The target is an Fe2OG dioxygenase domain-containing protein from the Fusarium oxysporum species complex: MFFIHHPLSDVLSDKTARGHNAHTDVGSFTLLFTEQPGLQVMSPTINKWEYVAAKPGHAIINVADTLRFISKRRFRSAMHRVLPPGGKMVEDRYSAAYFLRASDIAVFKGMDGEEVTAEQWFLSKYSSFNKTMEEQRVDSVATGGMDKDLGFQV

The starting design is a 65-residue minibinder: MKKENNGFEIELKDLTPEELRETVKEILEAFEKNAYQVIINYEYFSESSLKELADALEEVAKEFL

Co-folded model of the target and the binder:
Amino acid sequence: MFFIHHPLSDVLSDKTARGHNAHTDVGSFTLLFTEQPGLQVMSPTINKWEYVAAKPGHAIINVADTLRFISKRRFRSAMHRVLPPGGKMVEDRYSAAYFLRASDIAVFKGMDGEEVTAEQWFLSKYSSFNKTMEEQRVDSVATGGMDKDLGFQV
Amino acid sequence: MKKENNGFEIELKDLTPEELRETVKEILEAFEKNAYQVIINYEYFSESSLKELADALEEVAKEFL
């Protein structure tokens, strides 16, 4: 289990802040534990960001990229972001995540239809999270291509 | 299973292993049918119960591949 700390900052407009931008997770599933507002998930049926009703004693299950690819896109990756209501983070934010991952040697057709291993996809995704928002938007790796599949700009 | 504004809410308390597997199957069927999130009411997770849920998710997901 990982504990994720989002420090209080006026830098929500900071283009280099990781974890705030729209993205999908890399693995098969994520179990997300959060009790503070601000998490949004993209609804694939109406193409709109919707706030998640984060409640104590509740967890959120997100499908992630590797399951989407291994399932031949039967499942959608959950595109999600953090946008505090009112546009400002007024206190430190905490969450915990439990990431489920496929075997490193699992092979599937990735975002562009090329065969990749789960390890190769993980490394591509990790590298993308270090890029600027503009670079992420151009290559769509941070969202696993879900932004283009939905016809949506992040 | 209860509907919420953003998805499904599912109770995971006091489940037998068979009930957990069936619940996980319902979760995956919902994701396949355009659910975009599933919210689970857990009250308490131990490390072992988190692992049981994770294993059930992965095992049942293979039935959809």

The site centres on a target strand, where Gly57, Ala59 and Ile61 pair with the backbone of the binder's third strand. The binder's two helices cover a hydrophobic patch including target Phe29, Phe75, Tyr98 and Leu100, with target Glu50, Lys55 and Arg74 around the rim. Every structure and outcome here is computed, not measured. Each round edits the parent, meaning the best design so far.

Round 1 edits Leu28 to Met, Ile39 to Ala and Asn41 to Arg, and with these in place the binder is predicted to roughly match the parent. Met28, in the first helix, still covers target Phe29 and Phe75. On the pairing strand, Arg41 stays against target His58, while Ala39 gives up target Val52 and His58, contacts that seem dispensable here. The parent stays.

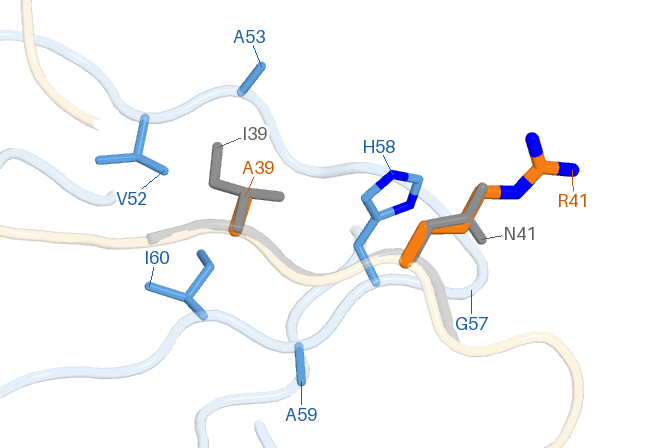
Ile39 to Ala and Asn41 to Arg near target Val52 and His58, with old side chains gray, new ones orange and target residues blue. These views use one predicted model apiece and draw its polar contacts as dashes; the discussion ignores those that don't recur across predictions.

In round 2, with Glu32 to Leu, Tyr36 to Met and Val38 to Leu, the binder is expected to hold the target far less firmly. Leucine cannot keep Glu32's salt bridge to target Arg74, and methionine lacks the hydroxyl Tyr36 offers target Glu50. The variant cannot be placed reliably, so these are only possible causes.

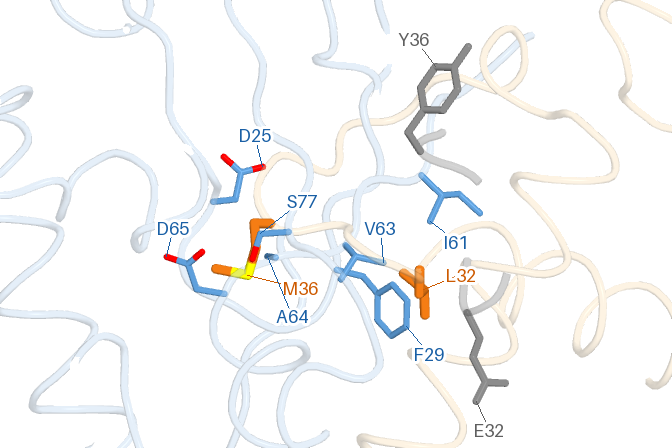
Tyr36 to Met and Glu32 to Leu, laid onto the parent's pose near target Phe29, Val63 and Ser77.

Round 3 tries Ile39 to Gly, Leu57 to Phe and Phe64 to Glu, and the modelled interface is much worse than the parent's. Again no trustworthy pose emerges. Glycine may loosen the pairing strand, Phe57 may crowd target Phe29 and Leu100, and glutamate removes a ring that lay against target Arg74 and Phe75.

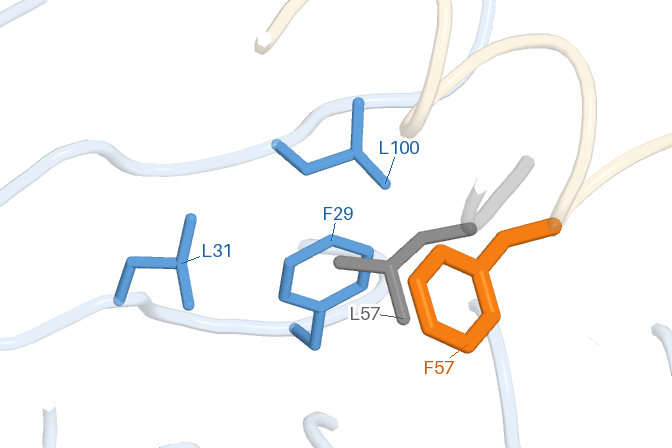
Leu57 to Phe beside target Phe29, Leu31 and Leu100.

Round 4 brings Asn6 to Asp, Glu32 to Asp and Tyr36 to Ile; relative to the parent, predicted binding improves. In the binder's loops, Asp6 gains a hydrogen bond to target Ser43, despite sitting near the like-charged target Glu50. Ile36 loses the tyrosine's hydrogen bond but nestles among target Val41, Pro44 and Ala78, which plausibly suit a compact hydrophobe. Asp32 keeps the bridge to target Arg74. The credit cannot be divided, and all three edits carry forward.

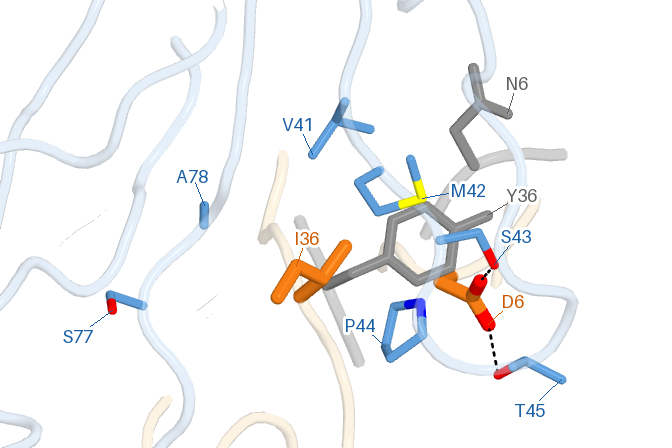
Tyr36 to Ile and Asn6 to Asp near target Val41, Ser43, Pro44 and Ala78.

Once round 5 introduces Asn5 to Gly, Glu9 to Tyr and Ile40 to Val, the computed interaction is essentially unaltered. Tyr9, on the second strand, trades a salt bridge with target Lys55 for packing and lets go of target His58. Val40 preserves the isoleucine's contacts with target Ala59 and Ile61. None of these is kept.

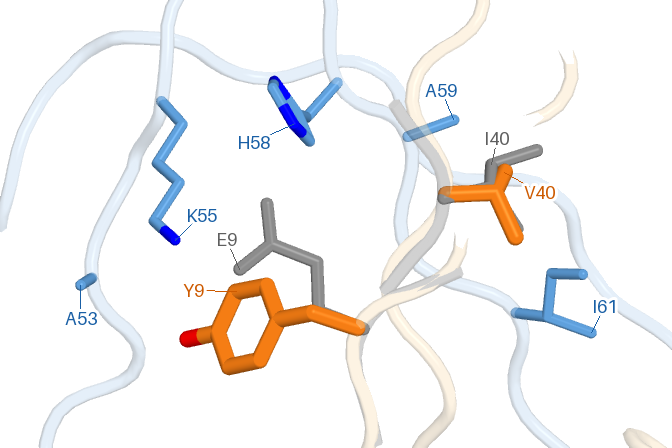
Ile40 to Val and Glu9 to Tyr near target Lys55, His58, Ala59 and Ile61.

Round 6 evaluates Leu28 to Ile, Phe45 to His and Leu53 to Tyr, and the prediction is strongly unfavorable. Ile28 keeps its partners, but loop position 45 loses target Phe33 and second-helix position 53 loses target Leu31. More polar rings probably serve these greasy spots poorly.

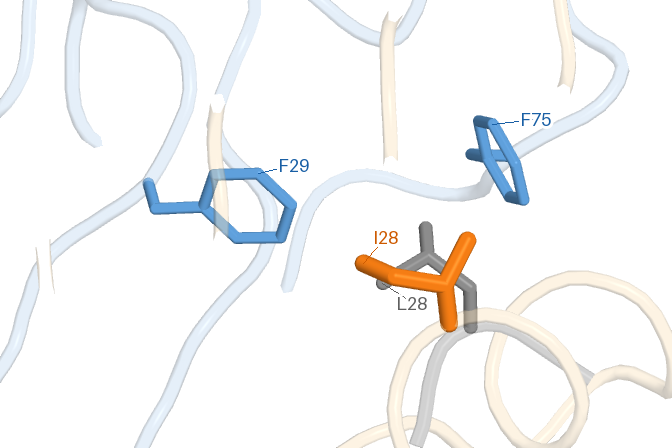
Leu28 to Ile beside target Phe29 and Phe75.

With Phe45 to Trp and Phe64 to Tyr in place for round 7, the binder is predicted to perform about like the parent, which stays. Trp45 still meets target Phe33, and Tyr64 rests on target Arg74 and Phe75, though without its backbone hydrogen bond. Both aromatic swaps appear tolerated.

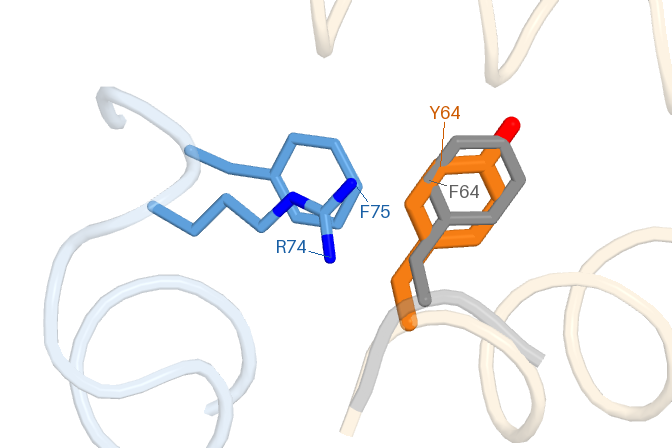
Phe64 to Tyr beside target Arg74 and Phe75.

In round 8, with Leu28 to Met and Glu58 to Asp, the modelled binder holds on about as firmly. Methionine again does leucine's job against target Phe29 and Phe75, and neither acid at binder position 58 makes a lasting contact. The parent is retained.

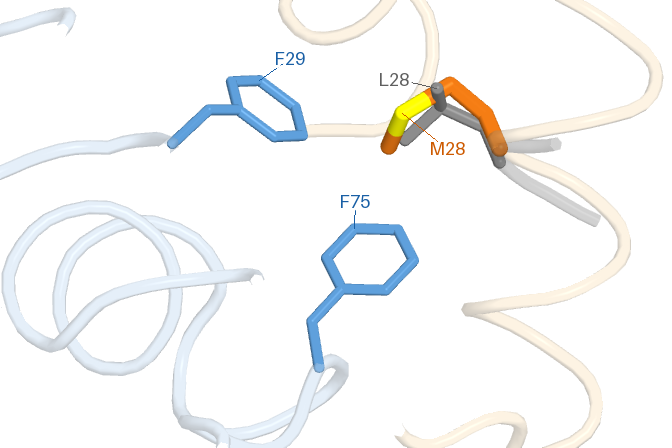
Leu28 to Met beside target Phe29 and Phe75.

Round 9 pairs Glu9 to Leu with Leu28 to Met, and the computed interface is about equal to the parent's. Met28 packs as before, while Leu9 only grazes target His58 and has no bridge to target Lys55. That salt bridge apparently adds little, as is common for exposed ion pairs. Neither edit carries forward.

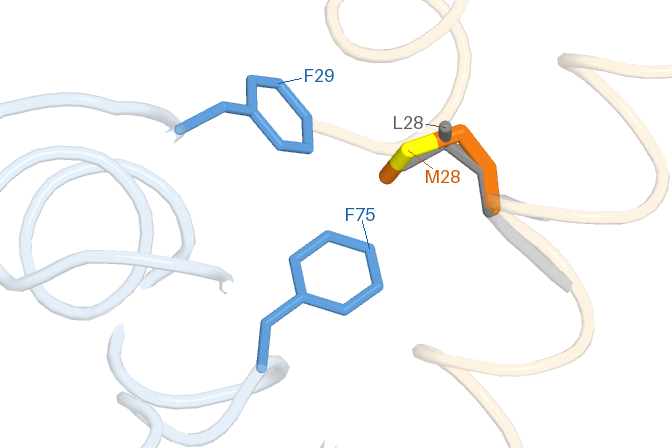
Leu28 to Met with target Phe29 and Phe75.

Round 10 brings Glu9 to Lys and Leu57 to Ala; relative to the parent, predicted binding deteriorates. Lys9 puts a positive charge near target Lys55, and Ala57, in the second helix, reaches target Phe29 but no longer Leu100. The binder also shifts, pulling its Ile36 off target Pro44 and Ala78. Repulsion, lost packing or both could be responsible.

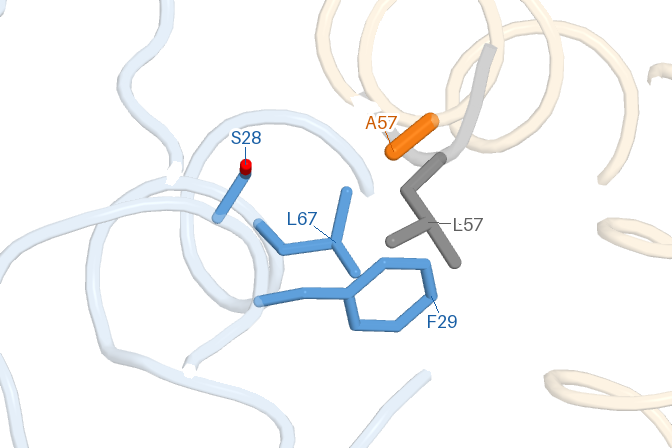
Leu57 to Ala near target Ser28, Phe29 and Leu67, with the parent laid onto the new pose.

Once round 11 introduces Phe31 to Tyr, Phe45 to Tyr and Phe64 to Leu, the modelled interaction weakens sharply. Tyr31, in the first helix, gains a hydrogen bond to the backbone of target Ile61 but loses target Phe29. Tyr45 leaves target Phe33, and Leu64 leaves target Arg74. The new polar bond seemingly cannot repay so much lost packing.

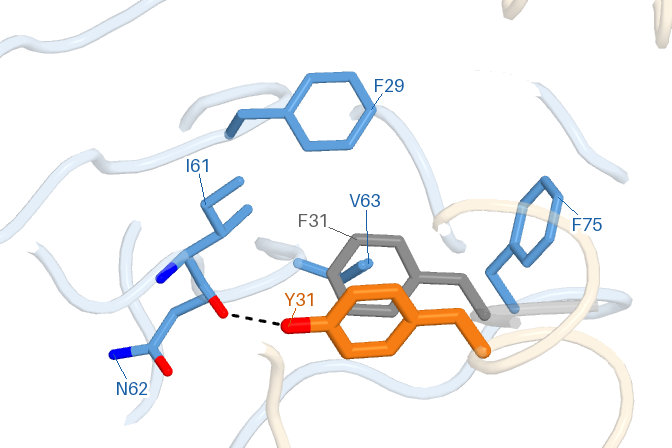
Phe31 to Tyr among target Phe29, Ile61, Val63 and Phe75.

Round 12 tests Ile36 to Arg and Ala54 to Gln, and the predicted effect is unfavorable. Arg36 forms a salt bridge with target Glu50, and Gln54 hydrogen bonds to target His5. However, the arginine abandons target Pro44 and Ala78, and binder Gln37 loses its hydrogen bond to target Asn62, which may outweigh the gains.

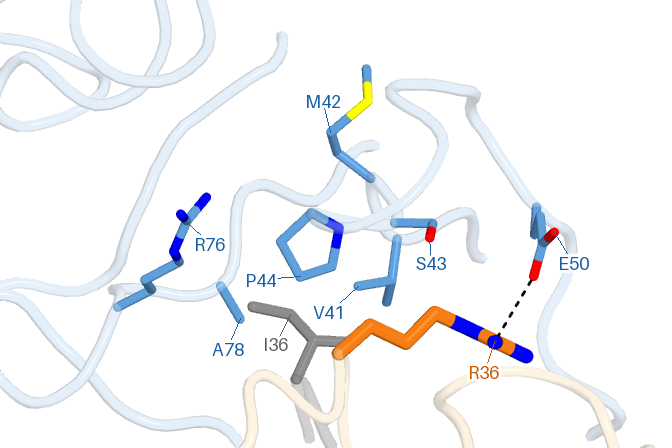
Ile36 to Arg near target Val41, Pro44, Glu50 and Ala78.

With Leu28 to Trp, Glu58 to Ser and Phe64 to Glu in place for round 13, the binder is predicted to fall far short of the parent. Trp28 additionally reaches target Leu67, but Ser58 only skims target Leu100, and Glu64 loses target Phe75 and merely brushes Arg74. Binder Phe31, Phe45 and Leu50 also shed contacts. The missing ring at 64 and the bulk at 28 are both suspects.

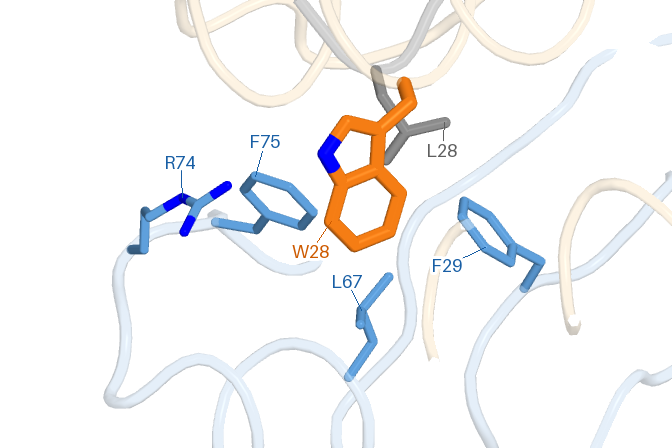
Leu28 to Trp among target Phe29, Leu67, Arg74 and Phe75.

In round 14, with Asp32 to Glu, Gln37 to Asn and Leu50 to Phe, the binder is expected to grip less firmly. Glu32 keeps the bridge to target Arg74. Asn37 loses target Val41 and Asn62, presumably for lack of reach. Phe50 now touches target Phe33 while binder Phe45 loses it, so the rings may compete.

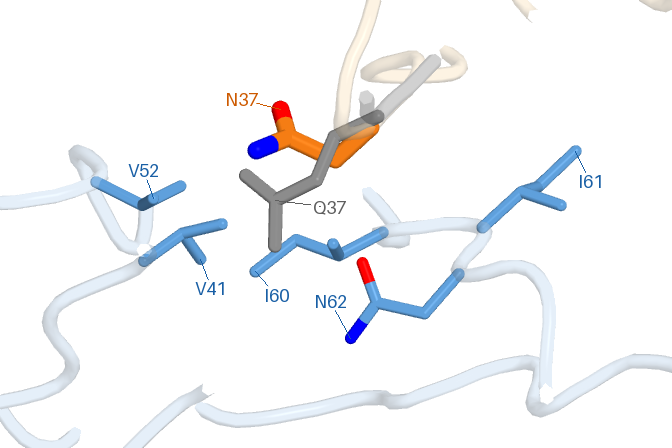
Gln37 to Asn near target Val41, Ile60 and Asn62.

Round 15 combines Glu9 to Lys with Ile36 to Trp, and the computed interface is worse than the parent's. Lys9 again faces target Lys55, and Trp36 exchanges target Ala78 for Ser43. Since uncharged residues pass at position 9, repulsion may cost more than simply losing the bridge, though lysine is never tested alone.

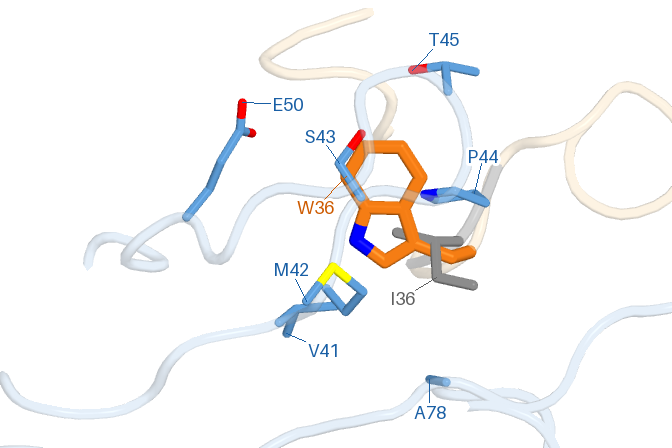
Ile36 to Trp near target Val41, Ser43, Pro44 and Ala78.

Round 16 brings Ile40 to Met, Ala54 to Trp and Glu58 to Gln; predicted binding deteriorates severely. Met40 keeps its backbone bond to target Ala59 but stops packing there, and Gln58 meets target Leu100. Trp54 spreads across target Phe3, Phe29, Leu31 and Tyr98, while binder Phe45 and Leu50 lose their partners. The big ring may be propping the helix away from the surface.

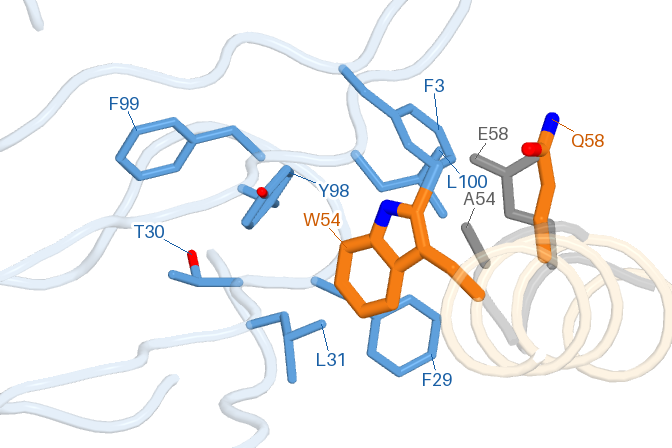
Ala54 to Trp and Glu58 to Gln near target Phe3, Phe29, Tyr98 and Leu100.

Once round 17 introduces Gly7 to Arg and Ile40 to Val, the modelled interaction strengthens. Where glycine made no stable contact, Arg7 reaches from the second strand to form a salt bridge with target Glu50 and a hydrogen bond to the backbone of target Tyr51. Binder Asn5 and Asp6 gain hydrogen bonds to target Glu50 and Thr45, respectively. Val40 keeps the old contacts, so the new polar network is a plausible explanation, although neither edit is isolated. Both carry forward.

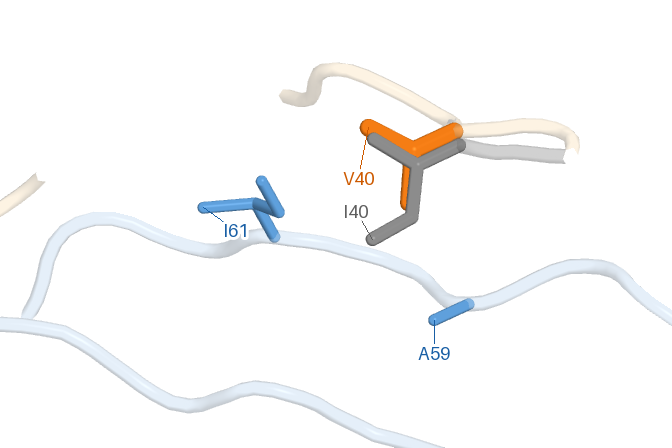
Ile40 to Val beside target Ala59 and Ile61.

Round 18 evaluates Gln37 to Pro, Glu52 to Leu and Glu58 to Gln, and the prediction is unfavorable. Pro37 loses the hydrogen bond to target Asn62 and may distort the pairing strand. Leu52 stays clear of the target, and Gln58 gains a hydrogen bond to target Ser28, but binder Asn5 and Asp6 lose their newly acquired bonds.

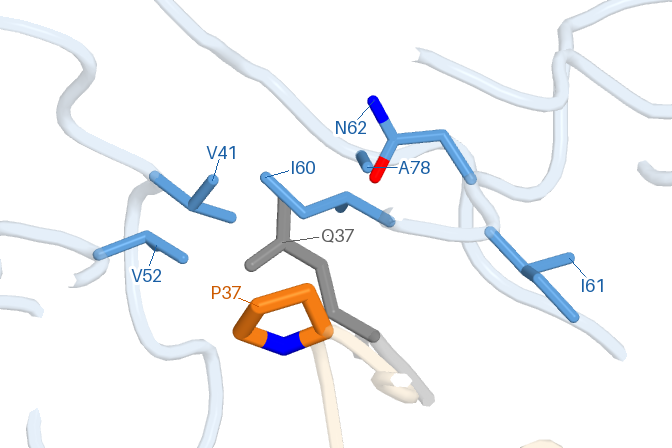
Gln37 to Pro near target Val41, Val52, Ile60 and Asn62.

The best design is the one from round 17, which carries Asn6 to Asp, Gly7 to Arg, Glu32 to Asp, Tyr36 to Ile and Ile40 to Val. It has a confidently modelled interface and is predicted to bind far better than the start: MKKENDRFEIELKDLTPEELRETVKEILEAFDKNAIQVIVNYEYFSESSLKELADALEEVAKEFL

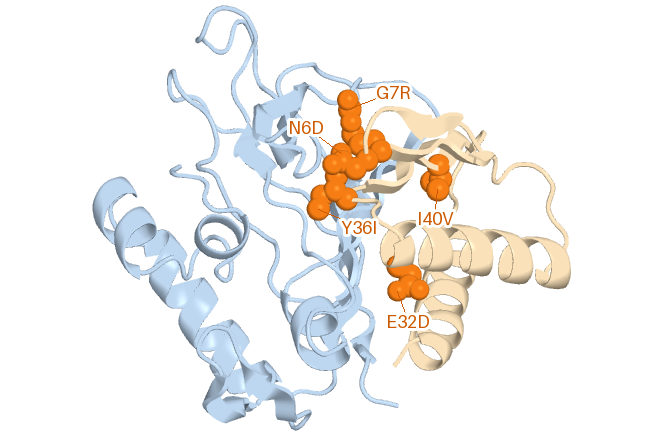
The final complex, with the target pale blue, the binder pale orange and side chains that differ from the start as orange spheres.

For this target, the predictions favor a strand at binder positions 38 to 42 that pairs with target Gly57 to Ile61, with Val or Ile at 40. Leading into it, they favor a compact Ile36 and a Gln37 long enough to reach target Asn62. Over the hydrophobic patch, they favor a binder with Leu or Met at 28, Phe at 31, Phe or Trp at 45, Leu at 53 and 57, a small Ala54, and Phe or Tyr at 64. At the rim, they favor Asp6 near target Ser43, Arg7 facing target Glu50, and an acid at 32 facing target Arg74.

Designs are predicted to fare worse with Lys at binder position 9, larger residues at 54, Asn or Pro at 37, or no ring at 64, and new contacts tend not to help when they displace existing packing. Because the edits always come in groups, each of these preferences is an inference.